The target is Rab11 from Hexamita inflata, a member of the Rab family of small GTPases that direct membrane traffic. The site combines strands, loops and helices, with aromatic side chains lying among charged ones. The binder is a 121-residue nanobody. No design here has been made or tested; all structures and binding effects are computed predictions.

Target sequence: MNVNYKMIMIGDAAVGKTSLIYRYISNIFMDTYASTTITSFVSKRVKDINLNIWDSAGQERFKSLVPSFFRQVKTIVIVFSAEDPKSFEKSKEWYDLIQKTVTEPAQIIMVQNMIDKVQNKTVSQNILDYTKEHNMQFCQCSAKTGEGVQELFNIILSHANSIMPELKQRQEELLHTIITEERIKCSCCE

Starting nanobody: EVQLVESGGGLVQPGGSLRLSCAASGRTFSLYDMGWFRQAPGKGRELVASISSDGSRTYYPDSVEGRFTISRDNAKRMVYLQMNSLRAEDTAVYYCAAIASFDWSPPGIYWGQGTQVTVSS

Predicted structure:
């Protein structure tokens, strides 16, 4: 049975989060199973892993739900745009919110997207200093050209493989809870 | 799916207390994080409390922290909101919510129908 791996992509509006997902997936499932307009959800199977990708879509109301929606998240990808310096400052606000509200260990990766739209692809020192200070992985990407996209998801899947025993244990615990609740319901029907 | 029915709303004086209850039915209640939201006239819904599926973690925004307490009883499939030191600003329709945070499913919120809380002298 494949194990589930929860990851979330966040960032300001118009930084290309959804385009990064589409570039990686090649076949996109834009299904929302719950009655919400605050996130998108795509799942891709990679070997023994169901990579479950939540896309924040940049909605402000999403921030109030971070404590609940980020529970059990394993990778958080914070995206900003090479075209828009303000989006980097917004990515710092997202990081601060995550640190206040997410209590379980998670891999945090900061992504500078849209590098195809700038002439100078050299990462500015303030970005390098920030990611080093906060012990984050950093990637440059272009959803348009595909540059950096496979590397980003290889980093994510490498982390997923490194915690595979934890993922399997959680899936077994969840299955046990579901089975126990089903047994209780069945006895009530006798 | 989960169905939610709130009760316990009403009229209360400033400084008073009120306890809201939410009865849940449906599959796998113990796997949902639960929350209470409120909506004042002309405003959007805002989270006022949330509690993890096993009850071990709670969250409150600054506007209600120290005054409101969320709790749950998974055996009885109940969620509670104890509201103390109520203020006129707490007047709203209060909604129980089941928050989908599962590893395997899309994100989302299942809502109850709401219960009115009015704080006035």

Residues are numbered sequentially along each chain, without an antibody numbering scheme. Every substitution is in the binder, and each trial is built on and compared with the running best, initially the starting design.

## Trial 1: S101→N/D103→R

In CDR3, the backbones of S101 and D103 hydrogen-bond to the target's K6 and N52, respectively, and D103 forms a salt bridge with its R170. Should S101→N/D103→R count as a gain in binding? No, it is predicted to lose binding, and no reliable pose emerges. Charge reversal near the target's R170 may contribute, but the two effects cannot be separated.

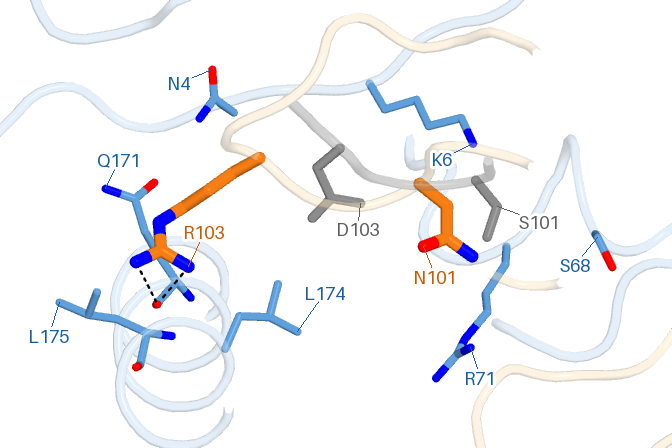
S101→N/D103→R near the target's K6, S68 and L174, with old side chains gray, new ones orange and target residues blue. The close-ups each come from a single predicted structure, whose polar contacts are dashed; some don't hold up in repeat predictions, and the text doesn't count them.

## Trial 2: S53→N

S53, in CDR2, only grazes the target's R71. Is S53→N worth making? Probably, yes: a gain is predicted, and it joins the running best. Asparagine also just grazes that arginine, so local contacts explain little, though the binder's R77 gains a salt bridge with the target's E181.

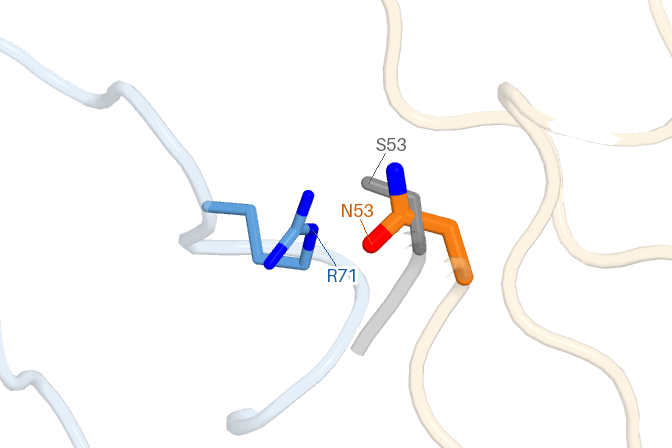
S53→N beside the target's R71.

## Trial 3: I99→V/D103→L

I99, in CDR3, rests against the target's S68 and F69, while D103 holds its N52 and R170. Does I99→V/D103→L cost any binding? Yes, predicted binding falls sharply, with no dependable pose. Trimming a packing side chain and removing a salt bridge could each be responsible.

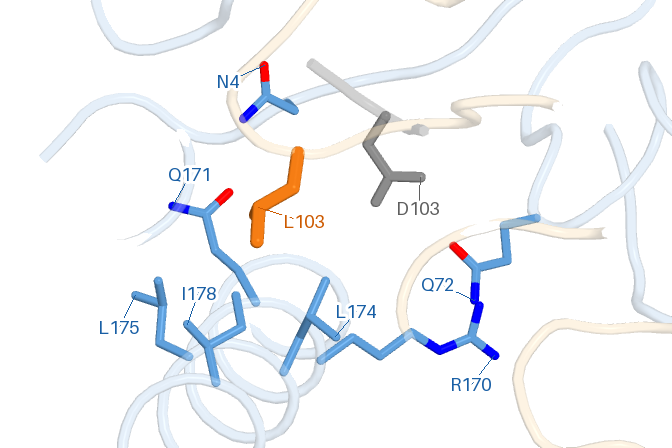
D103→L near the target's N4, Q72 and R170.

## Trial 4: N53→Y

N53 sits at the edge of the target's R71. Does N53→Y qualify as a gain? No, predicted binding is about level, so N53 stays. The ring packs on that arginine, and the binder's G26 and L31 add backbone hydrogen bonds to the target's K185 and R71, without net benefit.

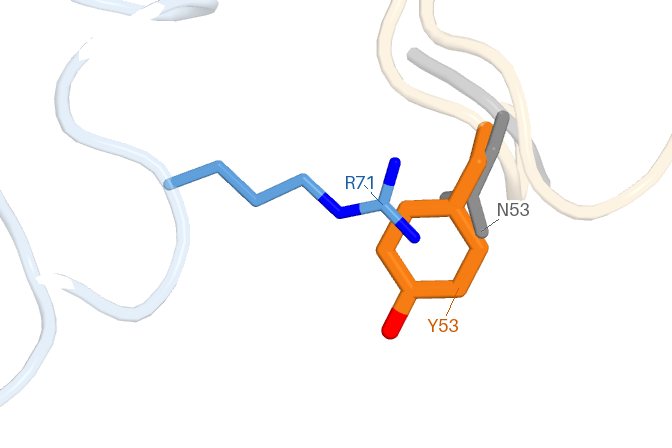
N53→Y beside the target's R71.

## Trial 5: S101→T

In the running best, S101 hydrogen-bonds with the target's K6 and S68 backbone and lies against its F69. Is S101→T worthwhile? Probably not; binding is predicted to fall, and the pose becomes uncertain. The spot may be too snug for anything larger than serine, which would also fit the earlier result with asparagine.

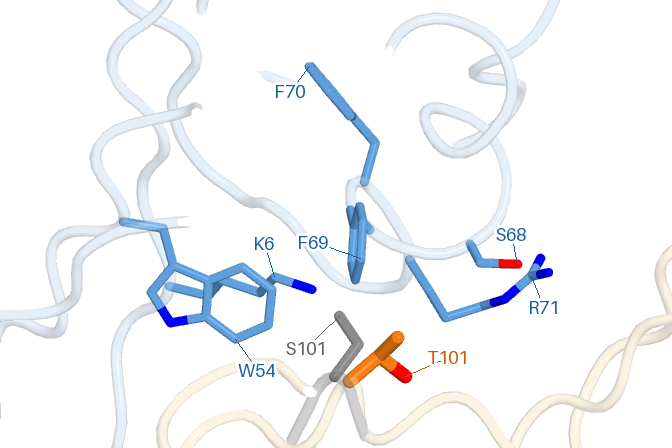
S101→T among the target's K6, W54, S68 and F69.

## Trial 6: S50→N

S50, in CDR2, makes no lasting contact with the target. Is there a binding cost to S50→N? No, it is predicted to gain binding, and it is carried forward. N50 packs on the target's P67 and hydrogen-bonds to S68, including its backbone, so the longer polar side chain probably bridges a gap that serine cannot. Elsewhere, the binder's R27, F37 and W104 gain packing, while R77 loses its salt bridge.

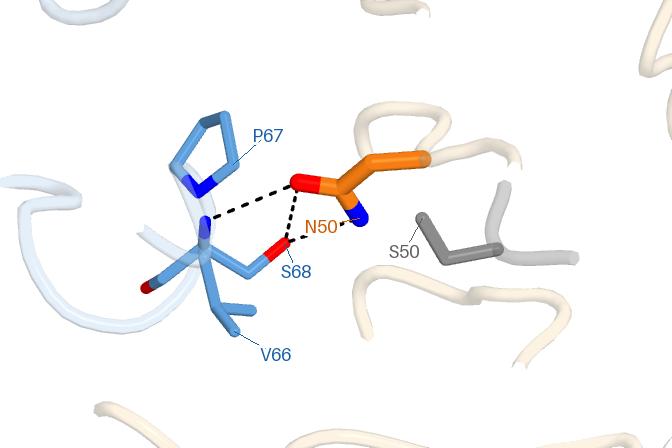
S50→N beside the target's V66, P67 and S68.

## Trial 7: L31→K/D33→L

In CDR1, L31 leans on the target's T177, while D33 packs and hydrogen-bonds with its S68 and forms a salt bridge with its R71. Should L31→K/D33→L be considered a gain? No, a large loss is predicted, and the binder has no convincing placement. Leucine cannot replace the aspartate's polar bonds, although the lysine may share the blame.

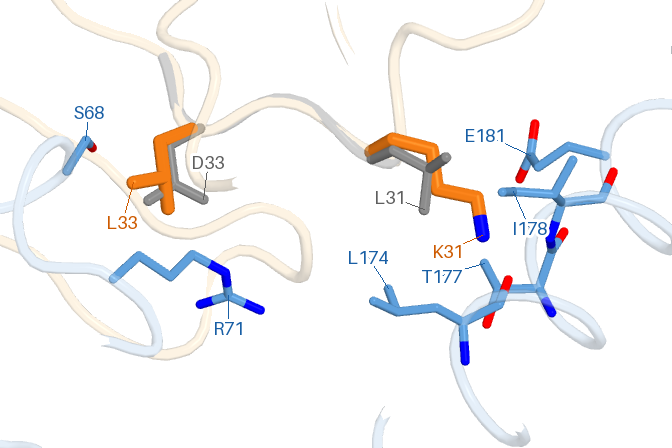
L31→K/D33→L laid onto the earlier pose, near the target's S68, R71 and T177.

## Trial 8: T28→R

T28, in CDR1, brushes the target's E181 and K185. Is T28→R worth it? Not for binding; little change is expected, and T28 stays. R28 forms a salt bridge with the target's E182, but the binder's L31 and W104 lose packing, perhaps canceling the benefit.

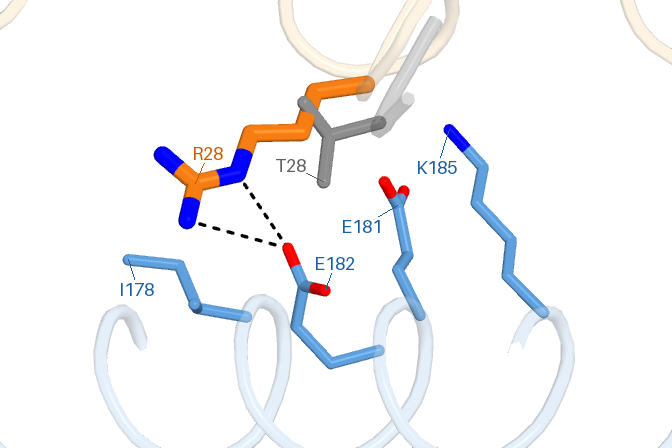
T28→R near the target's E181, E182 and K185.

## Trial 9: D33→Y

D33 links the target's S68 and R71. Does D33→Y, made alone, give up any binding? Yes, the predicted loss is large, and no trustworthy pose remains. Tyrosine is bulky and uncharged, so it probably suits neither the space nor the arginine.

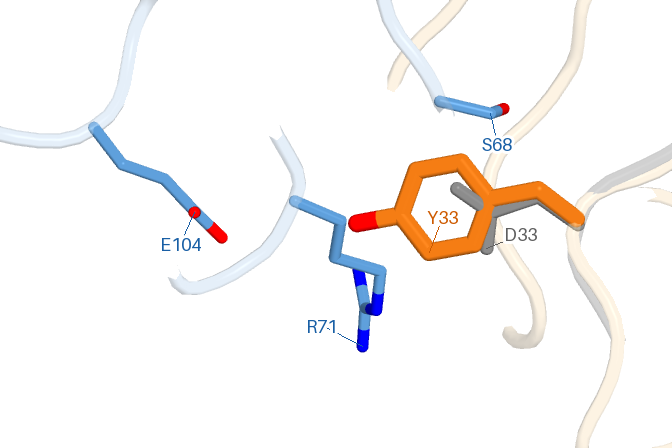
D33→Y laid onto the earlier pose, near the target's S68, R71 and E104.

## Trial 10: T28→D/N50→M

T28 lightly touches the target's E181 and K185, and N50 engages its P67 and S68. Is T28→D/N50→M a gain-of-binding variant? No, predicted binding drops steeply, leaving the pose unresolved. Methionine cannot reproduce the amide's hydrogen bonds, and aspartate brings negative charge near the target's E181; either could matter.

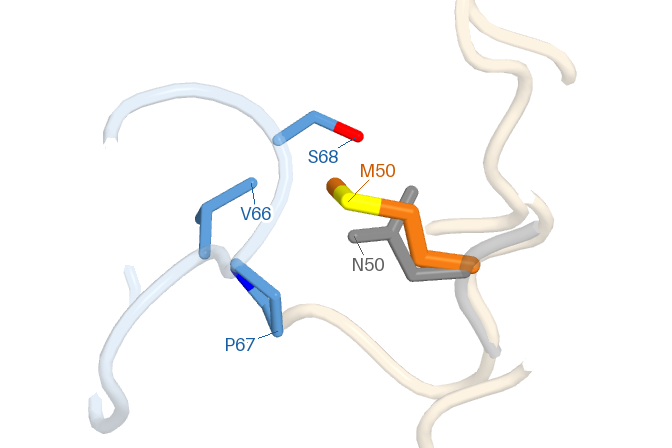
N50→M laid onto the earlier pose, beside the target's V66, P67 and S68.

## Trial 11: D33→K

D33 offers a negative charge to the target's R71 and a hydrogen bond to its S68. Would D33→K pay off? Probably not; binding is predicted to fall a long way, with no reliable pose. Lysine would set like charges together. Since leucine and tyrosine variants also fare badly, losing the small acid is the likeliest common cause.

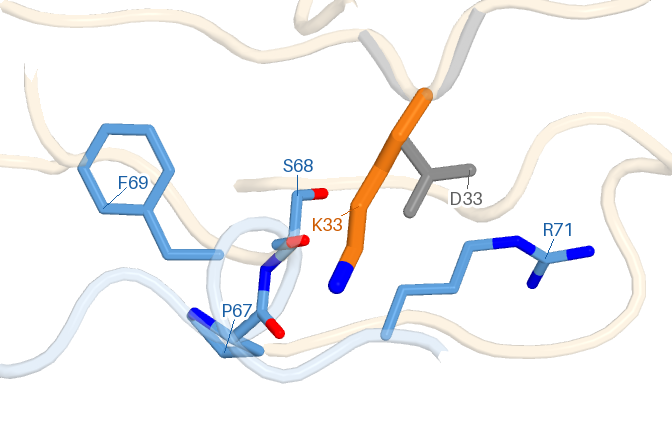
D33→K laid onto the earlier pose, near the target's S68 and R71.

## Trial 12: L31→N

L31 packs against the target's T177. Does L31→N cost anything? No, predicted binding holds, and the running best is unchanged. N31 has no steady partner, and the binder's R27, S30 and S101 each lose a contact. The leucine seems dispensable, which points toward D33→L as the main problem in trial 7.

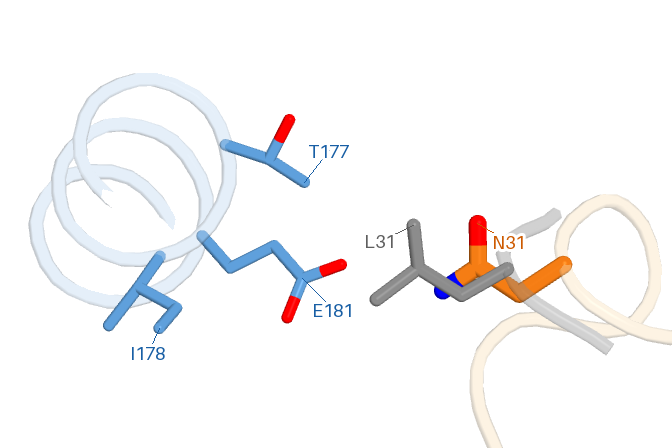
L31→N near the target's T177, I178 and E181.

## Trial 13: F102→L

F102, in CDR3, makes only glancing contact with the target's W54. Should F102→L count as a gain? No, it is modelled as neutral and is not kept. Leucine settles against the target's R71 while the binder's W104 loses its packing on the target's N4, possibly an even trade.

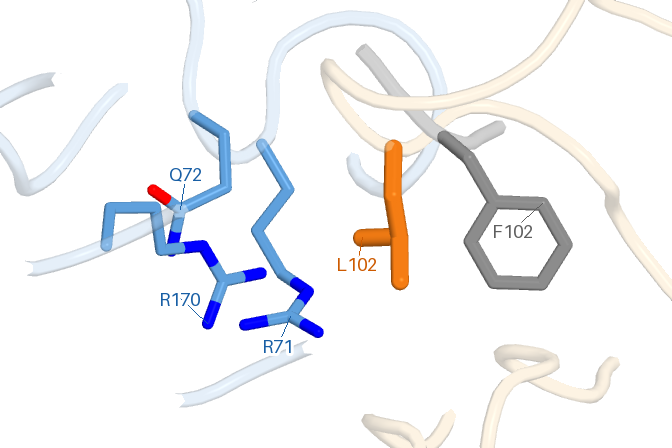
F102→L near the target's R71, Q72 and R170.

## Trial 14: S105→Y/P106→V

Further along CDR3, S105 skims the target's F41 and W54, and P106 packs on its F41. Is S105→Y/P106→V worth trying? Probably not; weaker binding is predicted. Y105 reaches the target's I178, but V106 has no stable contact, and other contacts rearrange, with S101 losing its bond to the target's K6. Proline may help shape this loop, though neither substitution is tried alone.

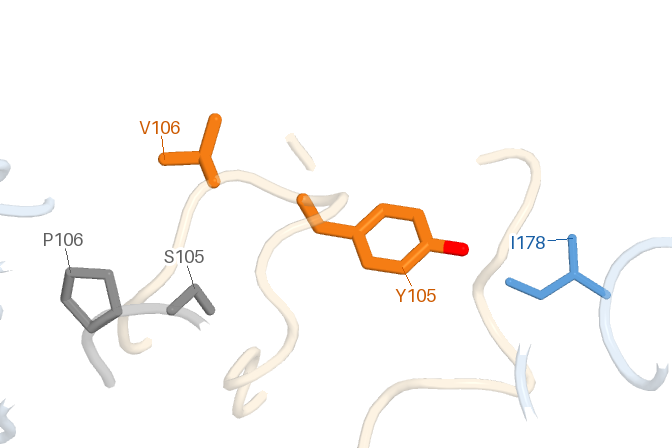
S105→Y/P106→V near the target's I178, with the old binder laid onto the new pose.

## Trial 15: F102→Y

F102 is only just in reach of the target's W54. Does F102→Y sacrifice binding? No, predicted binding is much the same, so F102 remains. Tyrosine merely brushes the target's K6. Together with the leucine result, this suggests a tolerant position.

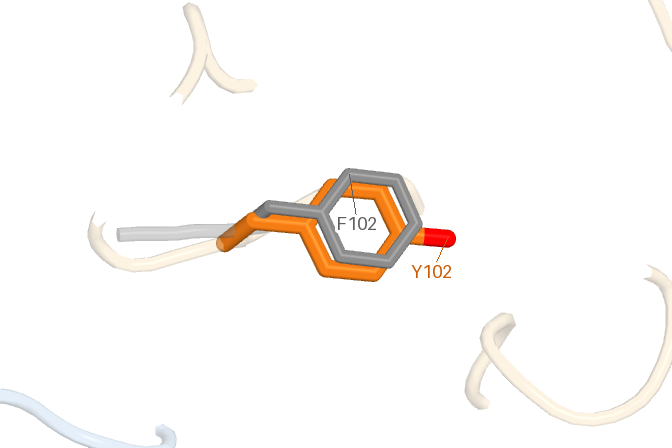
F102→Y, with no target residue close enough to draw.

## Trial 16: D103→R

Here D103 packs on the target's K6 and Q72, and its backbone bonds to the target's N52. Is D103→R alone a gain? No, binding is predicted to weaken. Arginine keeps those contacts and adds others with the target's N4 and L167, but it sits near the positive K74 and R170. S101 also loses its hold on the target's K6 and F69. Repulsion and a disturbed loop probably outweigh the extra contacts.

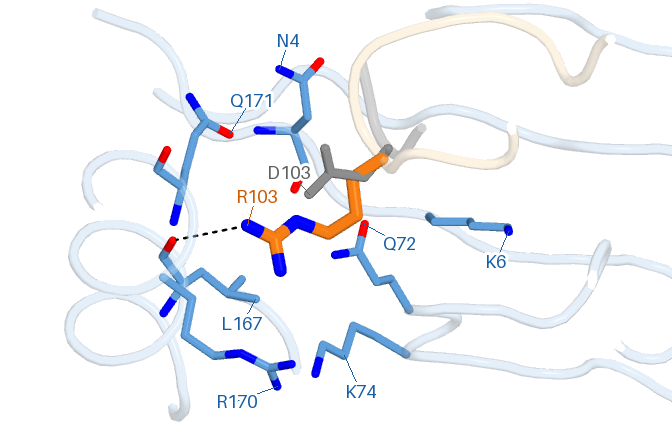
D103→R among the target's N4, K6, K74, L167 and R170.

## Trial 17: F29→V/S52→W

Neither F29 in CDR1 nor S52 in CDR2 touches the target consistently. Is F29→V/S52→W worth making? Probably, yes: stronger binding is predicted, and both enter the running best. W52 packs on the target's R71, V29 still has no steady contact, and L31 leaves the target's T177. An aromatic ring against arginine is a plausible explanation, but the valine's share is unknown.

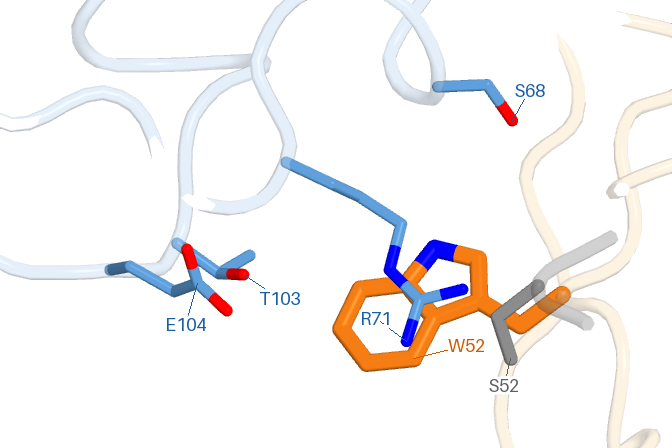
S52→W near the target's S68, R71, T103 and E104.

## Trial 18: I99→M/D103→R

I99 packs on the target's S68 and F69, while D103 contacts its K6, N52 and Q72 and pairs with its R170. Does I99→M/D103→R cost binding? Yes, a loss is predicted. M99 keeps the packing, but R103 has no steady contact, and a new salt bridge from the binder's R27 to the target's E182 does not compensate. Arginine is the likelier cause, given its earlier effect alone.

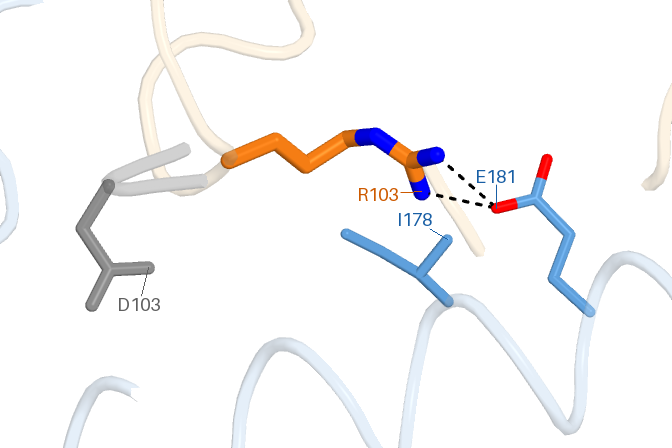
D103→R near the target's I178 and E181, with the old binder laid onto the new pose.

## What this target wants

The best design comes from trial 17 and carries F29→V/S50→N/S52→W/S53→N. It is predicted to bind far better than the start, with moderate confidence in the modelled interface.

Final nanobody: EVQLVESGGGLVQPGGSLRLSCAASGRTVSLYDMGWFRQAPGKGRELVANIWNDGSRTYYPDSVEGRFTISRDNAKRMVYLQMNSLRAEDTAVYYCAAIASFDWSPPGIYWGQGTQVTVSS

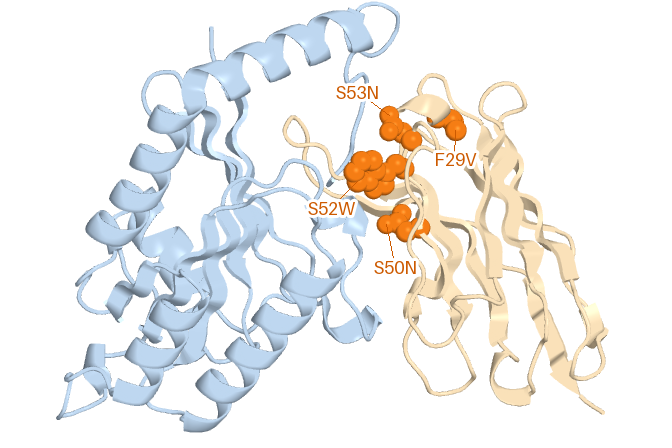
The final complex, with the target pale blue, the binder pale orange and side chains that differ from the start as orange spheres.

The predictions favor a binder that surrounds the target's S68 and R71. That means a small acid at binder position 33 to engage both, and asparagine at 50 to hydrogen-bond with the serine. N53 hydrogen-bonds to the arginine in the final model, and W52 packs against it, though the tryptophan's benefit is seen only alongside V29.

In CDR3, they favor a small serine at 101 and aspartate at 103, facing the target's positive K6 and R170. The binder's I99, P106, P107 and I109, with framework residues F37 and W111, cover the target's aromatic F41, W54, F62 and F69, while W104 packs on its L174 and I178. Most of this hydrophobic packing is not probed individually.

Binder positions 28, 31 and 102 tolerate the single substitutions tried, without predicted gain. The changes to avoid are replacing D33, enlarging S101, putting a positive charge at 103 and, less certainly, giving up N50 or P106. Extra contacts alone do not reliably improve predicted binding; matching the local charge and space appears to matter more.